The starting design is a minibinder of 93 residues that lays its first and third helices against the target, an addiction module antidote protein of the HigA family from Roseococcus. All structures and binding outcomes described here are computed predictions rather than measurements.

The target sequence is: MEPFLPRRPLRTPGEVLAHLFMAPLGLSGKRLAAELGVPRSRVTDILHGARGITARTAILLGQRFGNSPEFWLRLQMYHDLAVARRAMTPPPMPRPAPRPEIRLAAPPAG

The starting binder sequence is: MDDKKLKDDEDDKDIKKKSSLIQLYFLLFFLYIQEIKESGSEESSDLFKKIKKKFVKIMEKLIKDFRKKARSKAAKEIIRILLSALRFLKSME

Modelled complex:
Amino acid sequence: MEPFLPRRPLRTPGEVLAHLFMAPLGLSGKRLAAELGVPRSRVTDILHGARGITARTAILLGQRFGNSPEFWLRLQMYHDLAVARRAMTPPPMPRPAPRPEIRLAAPPAG
Amino acid sequence: MDDKKLKDDEDDKDIKKKSSLIQLYFLLFFLYIQEIKESGSEESSDLFKKIKKKFVKIMEKLIKDFRKKARSKAAKEIIRILLSALRFLKSME
Repeated sequence: MEPFLPRRPLRTPGEVLAHLFMAPLGLSGKRLAAELGVPRSRVTDILHGARGITARTAILLGQRFGNSPEFWLRLQMYHDLAVARRAMTPPPMPRPAPRPEIRLAAPPAG
Repeated sequence: MDDKKLKDDEDDKDIKKKSSLIQLYFLLFFLYIQEIKESGSEESSDLFKKIKKKFVKIMEKLIKDFRKKARSKAAKEIIRILLSALRFLKSME
């Protein structure tokens, strides 16, 4: 049972597919690809995070695992947003050094 | 074909239909956990523990009911997926 549980939060659609769907059923990537009727490389690339889940693949996965294509597309969408937000968010501010407060004279009318 | 087989077929269909929504709830909850852990907020951590406890209890009841009804290989596979998701959720802090 513990070999099916990751030690860290799942981060990619491929990790969700592998750990929460394939592992409890004993499905290999080879067997899943055969069942879906897709090339093995497509499944392998998804599992490794090199390829996203498209609408066509989401339909196949939904049929295979008894959920909706929207499950897989939402999973992909949330992953894409998380990646984009991390890339667009500035790094955390370093802890500020104390800054002396300097009392400024009133500036000239500008 | 007797009344038992018809009832079993309808139970399996019901499990498959409801499972799709339940898996979406697991997905949304897992994504929420990831965002809370990335933020490091202690206030969110306390609220999260309360929500998780309720969600786990609800899912345990639903999955237990599904296990009583499931007959087909496909329905039993769905239950194994749901149990795996629940175990993963329970292992998180």

On the binder's first helix, Gln23 hydrogen bonds to target Asn67, Leu27 rests against target Phe71, Arg74 and Leu75, Leu31 meets target Tyr78, and Glu38 pairs with target Arg86. On the third helix, Glu77 forms a salt bridge with target Arg64, Ile81 sits among target Phe21, Leu25 and Phe65, and Phe88 lies between the target's N-terminal loop and its Leu20. Each round mutates the parent sequence, meaning the best design so far, and is compared with it.

Should the binder carry serine 91 to valine, as in the first round, its predicted affinity holds about steady. This third-helix serine has no stable partner, and valine only grazes target Arg7, so the added nonpolar surface probably stays exposed.

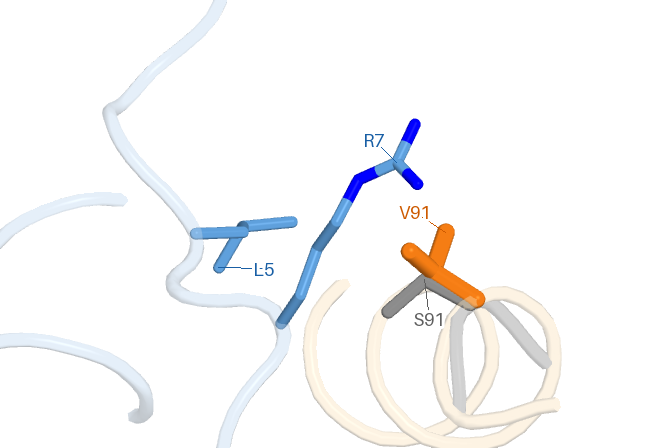
Serine 91 to valine, with the old side chain in gray, the new one in orange, and target Leu5 and Arg7 in blue. Dashes in these pictures mark polar contacts in a single prediction; the description keeps to bonds found in a majority of the models.

In round two, the isoleucine 81 to valine form is predicted to perform worse than the parent sequence. One carbon shorter, valine still reaches target Phe21 and Leu25 but loses Phe65, which suggests that it underfills this hydrophobic patch. Binder Phe30 also moves from target Leu20 to Leu10.

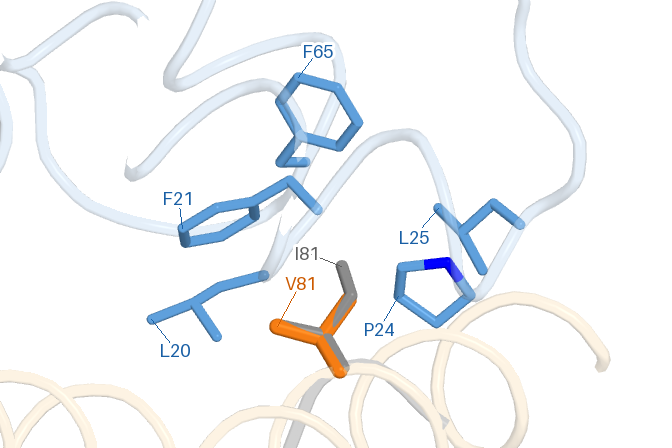
Isoleucine 81 to valine, with target Phe21, Leu25 and Phe65.

With phenylalanine 88 to leucine in round three, modelled engagement of the target persists essentially unchanged. Leucine gives up the ring's contacts with target Pro6 and Pro9 while keeping Leu5, Leu10 and Leu20. A smaller hydrophobic side chain appears sufficient, but it brings no gain and is not adopted.

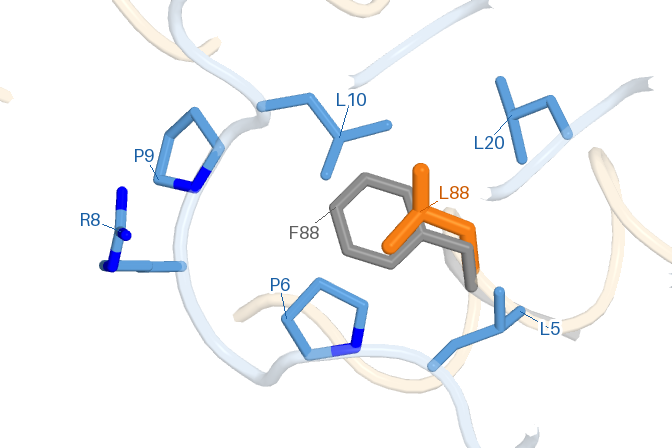
Phenylalanine 88 to leucine, among target Leu5, Pro6, Pro9, Leu10 and Leu20.

Arginine 80 to tyrosine, in round four, leaves the binder's computed hold much as it was. Both side chains lean from the third helix onto target Leu25, and trading the positive charge for an aromatic ring adds no new partner.

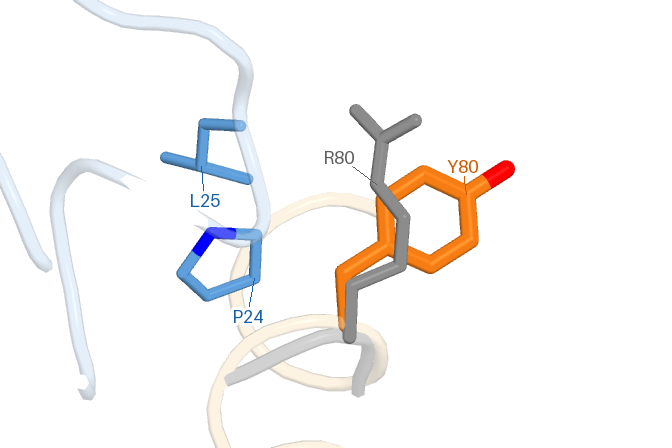
Arginine 80 to tyrosine, beside target Pro24 and Leu25.

In round five, predicted binding with glutamate 77 to tyrosine worsens sharply. The glutamate lies against target Leu25 and pairs with Arg64, whereas the variant cannot be placed reliably on the target. Loss of the salt bridge is a likely cause, although the ring's bulk could contribute.

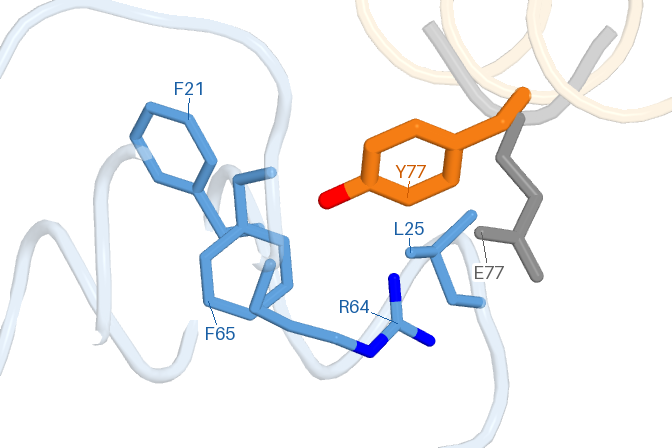
Glutamate 77 to tyrosine, laid onto the earlier design's pose, with target Phe21, Leu25, Arg64 and Phe65.

Should the binder carry glutamate 77 to leucine, as in round six, its expected affinity falls steeply. Again, no dependable binding arrangement emerges. Leucine could in principle cover target Leu25 but cannot pair with Arg64, which points to the missing carboxylate more than to size.

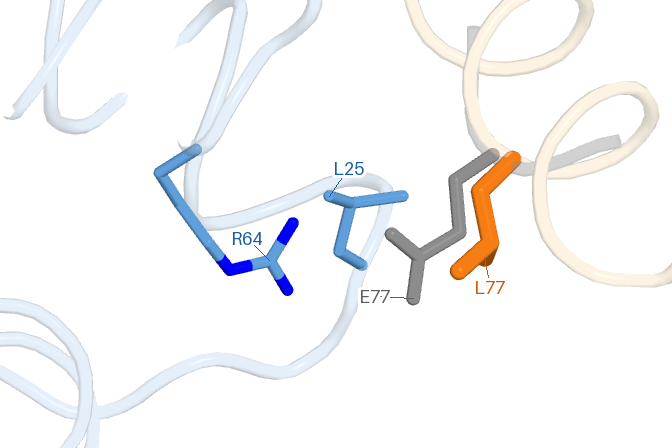
Glutamate 77 to leucine, superimposed on the earlier design's pose, with target Leu25 and Arg64.

The phenylalanine 88 to arginine form of round seven is predicted to perform far worse than the parent sequence. Its position on the target is uncertain, so no new contacts can be assigned. The original ring sits among target leucines and prolines, where burying a charge would plausibly be costly.

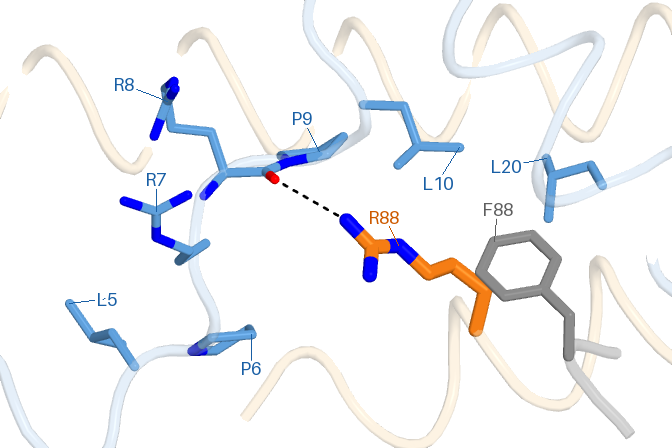
Phenylalanine 88 to arginine, with the target's Leu5 to Leu10 stretch and Leu20.

With arginine 87 to phenylalanine in round eight, computed engagement wanes greatly. The arginine, on the third helix, rests on target Leu5, while the variant finds no convincing placement. A phenyl ring ought to be compatible with leucine, so the contacts do not explain this result.

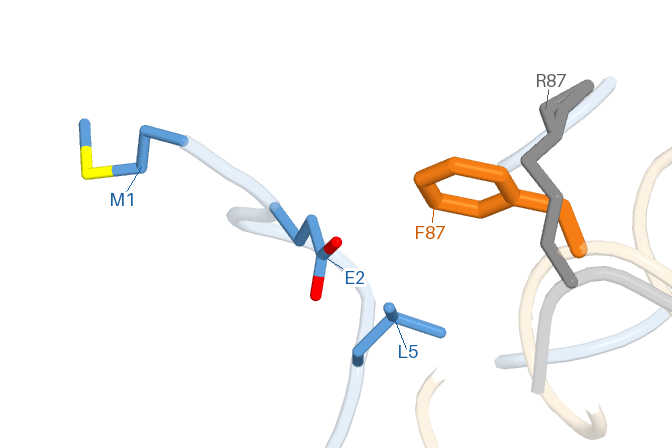
Arginine 87 to phenylalanine, near target Met1, Glu2 and Leu5.

Arginine 80 to leucine, in round nine, leaves the predicted hold far tighter, and this variant becomes the parent sequence. The partner is still target Leu25, while on the binder's first helix Phe26 replaces Phe30 against target Leu20. Since tyrosine also removes the charge without benefit, the gain probably reflects how a compact aliphatic side chain fits against the target leucine.

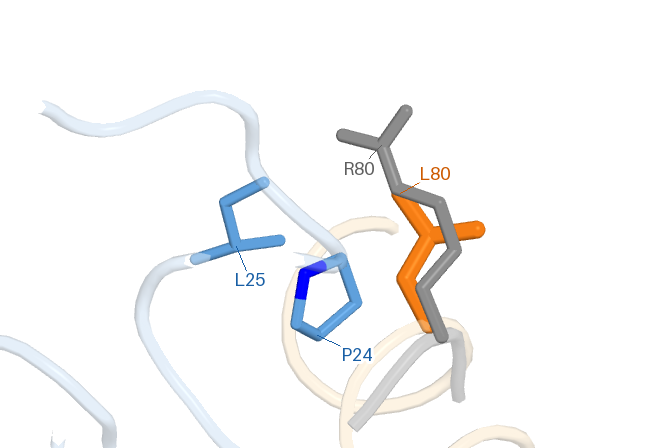
Arginine 80 to leucine, beside target Pro24 and Leu25.

Round ten returns to glutamate 77 to tyrosine, now alongside binder Leu80, and modelled binding worsens severely. The glutamate's contacts with target Leu25 and Arg64 again give way to an unresolved complex. The nearby leucine apparently cannot compensate for the lost charge pair.

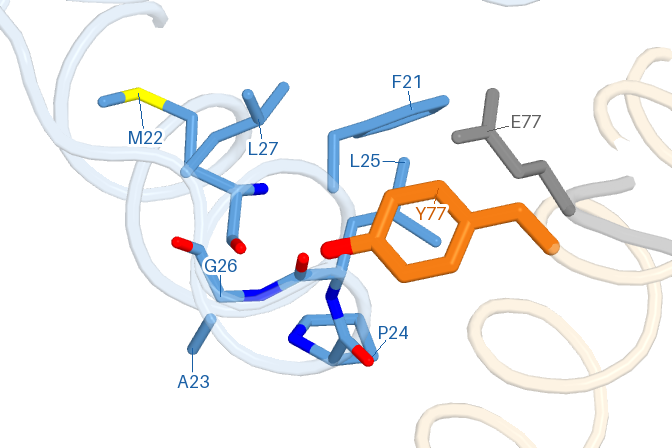
Glutamate 77 to tyrosine, laid onto the earlier design's pose, with target Phe21, Pro24 and Leu25.

Should the binder carry phenylalanine 30 to glutamate, glutamate 38 to tyrosine and glutamate 93 to aspartate, as in round eleven, its predicted affinity falls. Of the original residues, only Glu38 brushes the target, at Pro9, and none of the replacements makes a lasting contact. The binder shifts, bringing its Phe88 onto target Pro9 and taking its Phe26 off target Leu20. No single mutation can be blamed.

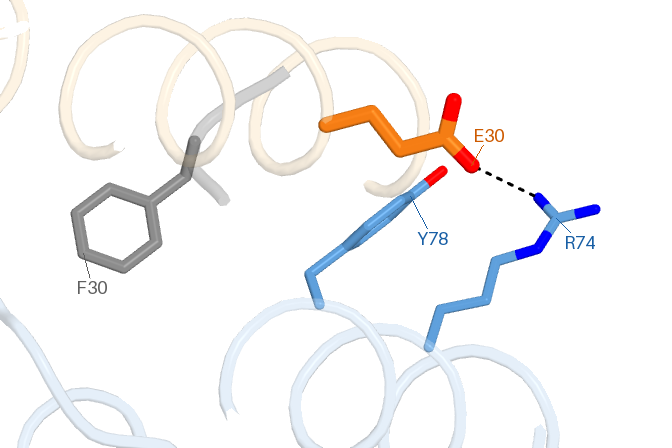
Phenylalanine 30 to glutamate, with the old binder laid onto the new pose, near target Arg74 and Tyr78.

In round twelve, the phenylalanine 88 to glutamine form is expected to perform worse than the parent sequence. The ring in this parent contacts target Leu5 and Leu20; glutamine meets target Leu10 and Leu20 and hydrogen bonds to the backbone of Pro6 and Arg8. Binder Phe30, Ser84 and Met92 gain contacts, but binder Phe26 loses target Leu20 and binder Leu27 loses target Arg74. The new hydrogen bonds seem not to repay the loss of a hydrophobic side chain.

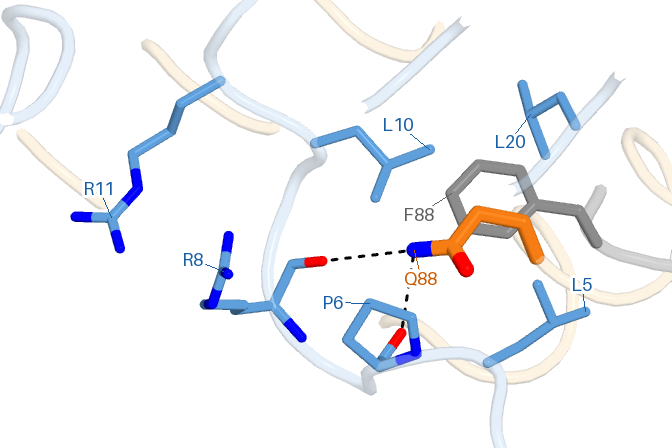
Phenylalanine 88 to glutamine, with target Leu5, Pro6, Arg8, Leu10 and Leu20.

Round thirteen combines leucine 24 to glycine, serine 84 to alanine and arginine 87 to glutamate, and predicted engagement intensifies. All three are carried forward. On the first helix, glycine retains only a trace of leucine's contact with target Phe71. On the third, alanine keeps serine's contact with target Pro24 and adds Leu20, while position 87 trades a glancing approach to target Phe4 for one to Leu5. Alanine's methyl group plausibly suits its nonpolar surroundings better than a hydroxyl does, but its contribution cannot be separated from the others.

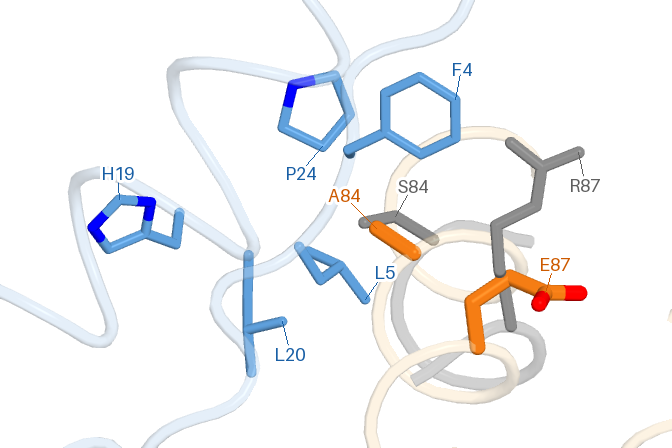
Serine 84 to alanine and arginine 87 to glutamate, with target Phe4, Leu5, Leu20 and Pro24.

Isoleucine 78 to glutamine, in round fourteen, leaves the modelled hold tighter and joins the parent sequence. The third-helix isoleucine only skims target Phe65 and Gly66, whereas glutamine hydrogen bonds to the backbone of Phe65. An amide can use polar backbone atoms where a target helix gives way to a loop, and this appears to outweigh the lost contact between binder Gln23 and target Phe21.

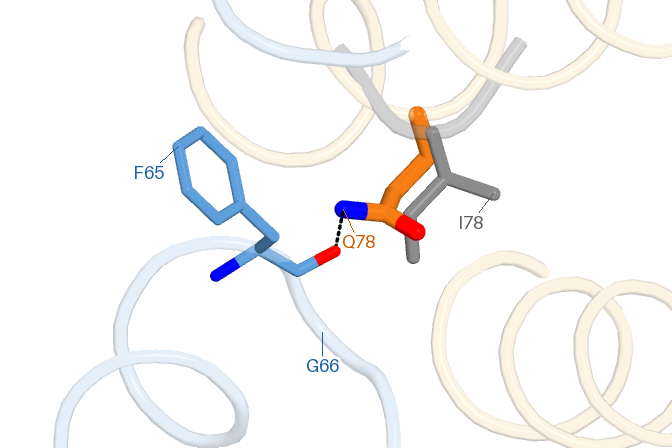
Isoleucine 78 to glutamine, beside target Phe65 and Gly66.

In round fifteen, computed binding with glutamate 77 to arginine worsens drastically. The glutamate's contacts with target Leu25 and Arg64 have no trustworthy counterpart in the variant, whose placement is unclear. Arginine would set like charges face to face and, as with tyrosine and leucine, removes the carboxylate that this site seems to need.

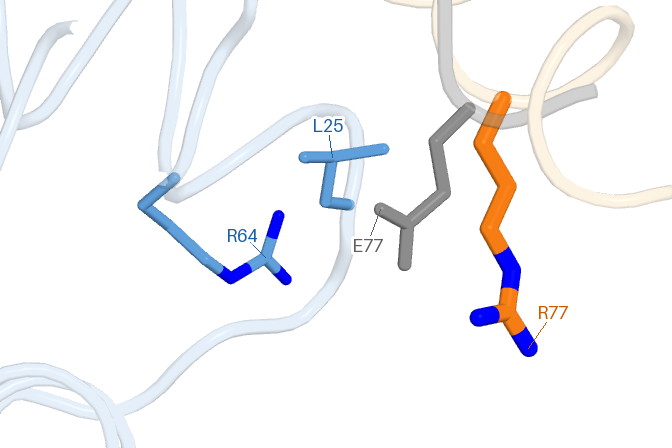
Glutamate 77 to arginine, with target Leu25 and Arg64.

Should the binder carry phenylalanine 30 to isoleucine, leucine 31 to isoleucine and phenylalanine 88 to tyrosine, as in round sixteen, its predicted affinity stays roughly level, and the parent sequence is retained. Position 30 keeps target Val16 but loses Leu75, and position 31 stays on target Tyr78. Tyrosine extends the ring's contacts from target Leu20 to Leu5, Pro9 and Leu10, with a hydrogen bond to the Leu10 backbone, while binder Ile33 picks up target Pro9. Gains and losses may cancel, or each may matter little.

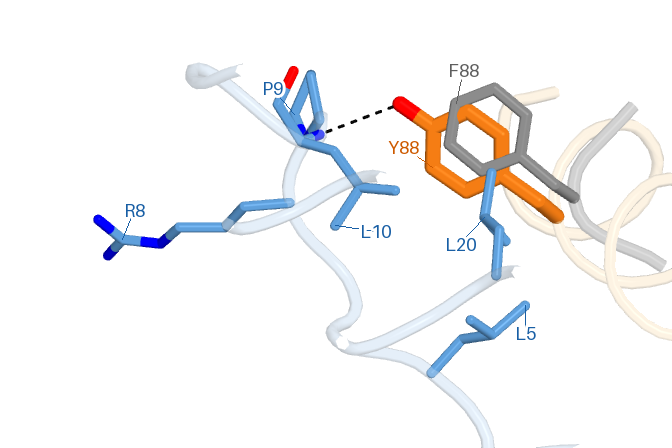
Phenylalanine 88 to tyrosine, among target Leu5, Pro9, Leu10 and Leu20.

In round seventeen, the form bearing lysine 16 to tyrosine, leucine 27 to threonine and alanine 84 to lysine is predicted to perform far worse than the parent sequence. Tyrosine settles on target Gly66, which the original lysine scarcely reaches. Threonine keeps target Phe71 and Leu75 but loses Arg74, and the new lysine adds target Leu5 to Leu20 and Pro24. The binder moves, and its Gln23, Phe26 and Phe30 lose target Phe71, Leu20 and Val16, respectively. Both a smaller, polar residue at 27 and a long, charged one at 84 could disturb hydrophobic packing, though neither is tested alone.

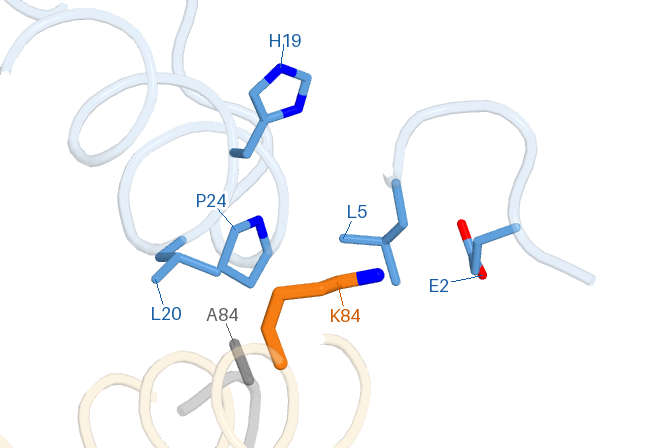
Alanine 84 to lysine, with target Leu5, His19, Leu20 and Pro24.

With glutamine 78 to asparagine in round eighteen, modelled engagement wanes. Asparagine offers the same amide on a shorter arm, and the hydrogen bond to the target's Phe65 backbone gives way to faint contact with Phe65 and Gly66. Reach therefore seems to matter as well as polarity. Elsewhere, binder Gln23 shifts its packing from target Asn67 to Phe21, and binder Phe30 leaves target Val16.

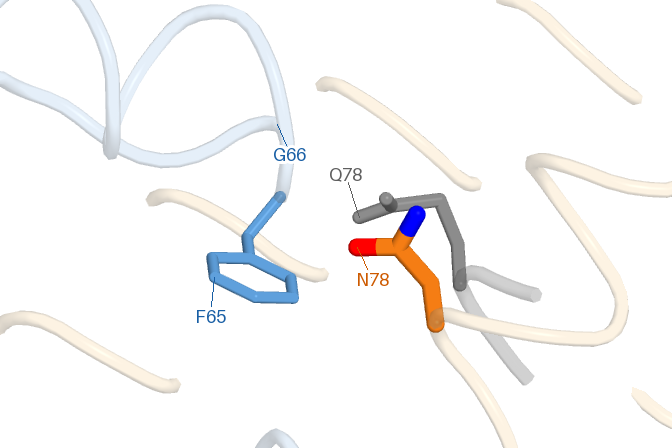
Glutamine 78 to asparagine, beside target Phe65 and Gly66.

In round nineteen, tyrosine 32 to leucine, glutamine 34 to phenylalanine and glutamate 93 to asparagine together leave the predicted hold looser. Binder positions 32 and 93 have no persistent target partner before or after. On the first helix, Gln34 hydrogen bonds to the backbone of target Leu10, whereas phenylalanine lies against target Pro9; binder Ala84 also gains target Phe4. The lost hydrogen bond is a reasonable explanation, although indirect effects of the other mutations remain possible.

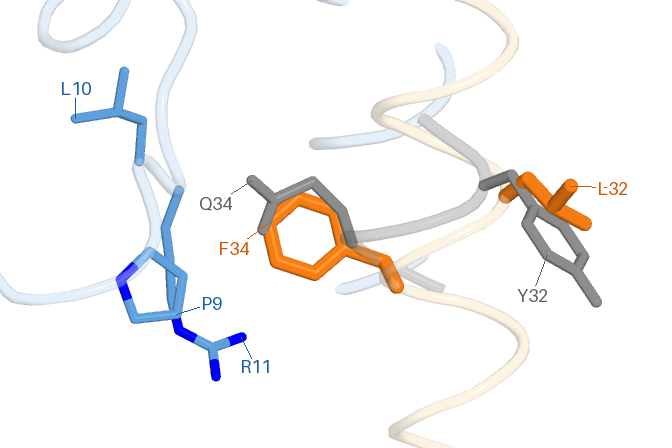
Glutamine 34 to phenylalanine and tyrosine 32 to leucine, with target Pro9, Leu10 and Arg11.

The best design overall is the one from round fourteen, which carries leucine 24 to glycine, isoleucine 78 to glutamine, arginine 80 to leucine, serine 84 to alanine and arginine 87 to glutamate. It is predicted to bind far better than the starting design, and its interface is modelled with confidence.

Its sequence is: MDDKKLKDDEDDKDIKKKSSLIQGYFLLFFLYIQEIKESGSEESSDLFKKIKKKFVKIMEKLIKDFRKKARSKAAKEQILILLAALEFLKSME

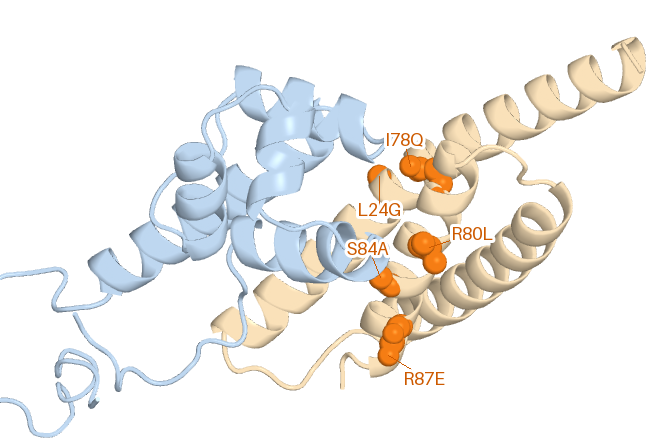
The whole final complex, with the target in pale blue, the binder in pale orange, and side chains that differ from the start as orange spheres.

The predictions favor a binder whose third helix covers the target's Leu20, Phe21, Pro24, Leu25 and Phe65 with nonpolar side chains of suitable size. That means leucine at binder position 80, isoleucine in preference to valine at 81, and a hydrophobic residue such as phenylalanine or leucine at 88. Alanine at 84 fits this picture, though its support comes jointly with glycine at 24 and glutamate at 87. Beside this patch, the favored residues are polar: glutamate at 77 to pair with target Arg64, and glutamine at 78, long enough to reach the backbone of target Phe65.

On the first helix, the favored design keeps Gln23 and Gln34 for hydrogen bonds to target Asn67 and the target's Leu10 backbone, and Glu38 for a salt bridge to target Arg86. Its Phe26, Leu27, Phe30 and Leu31 supply hydrophobic cover for target Val16, Leu20, Phe71, Leu75 and Tyr78. These preferences are less certain, since they rest on modelled contacts and combined mutations. The predictions argue most strongly against replacing the binder's Glu77, placing arginine at 88 or phenylalanine at 87, and combining tyrosine at 16, threonine at 27 and lysine at 84. They also disfavor shortening the side chains at 78 and 81, and exchanging the hydrophobic residue at 88 for glutamine, even though that exchange adds hydrogen bonds.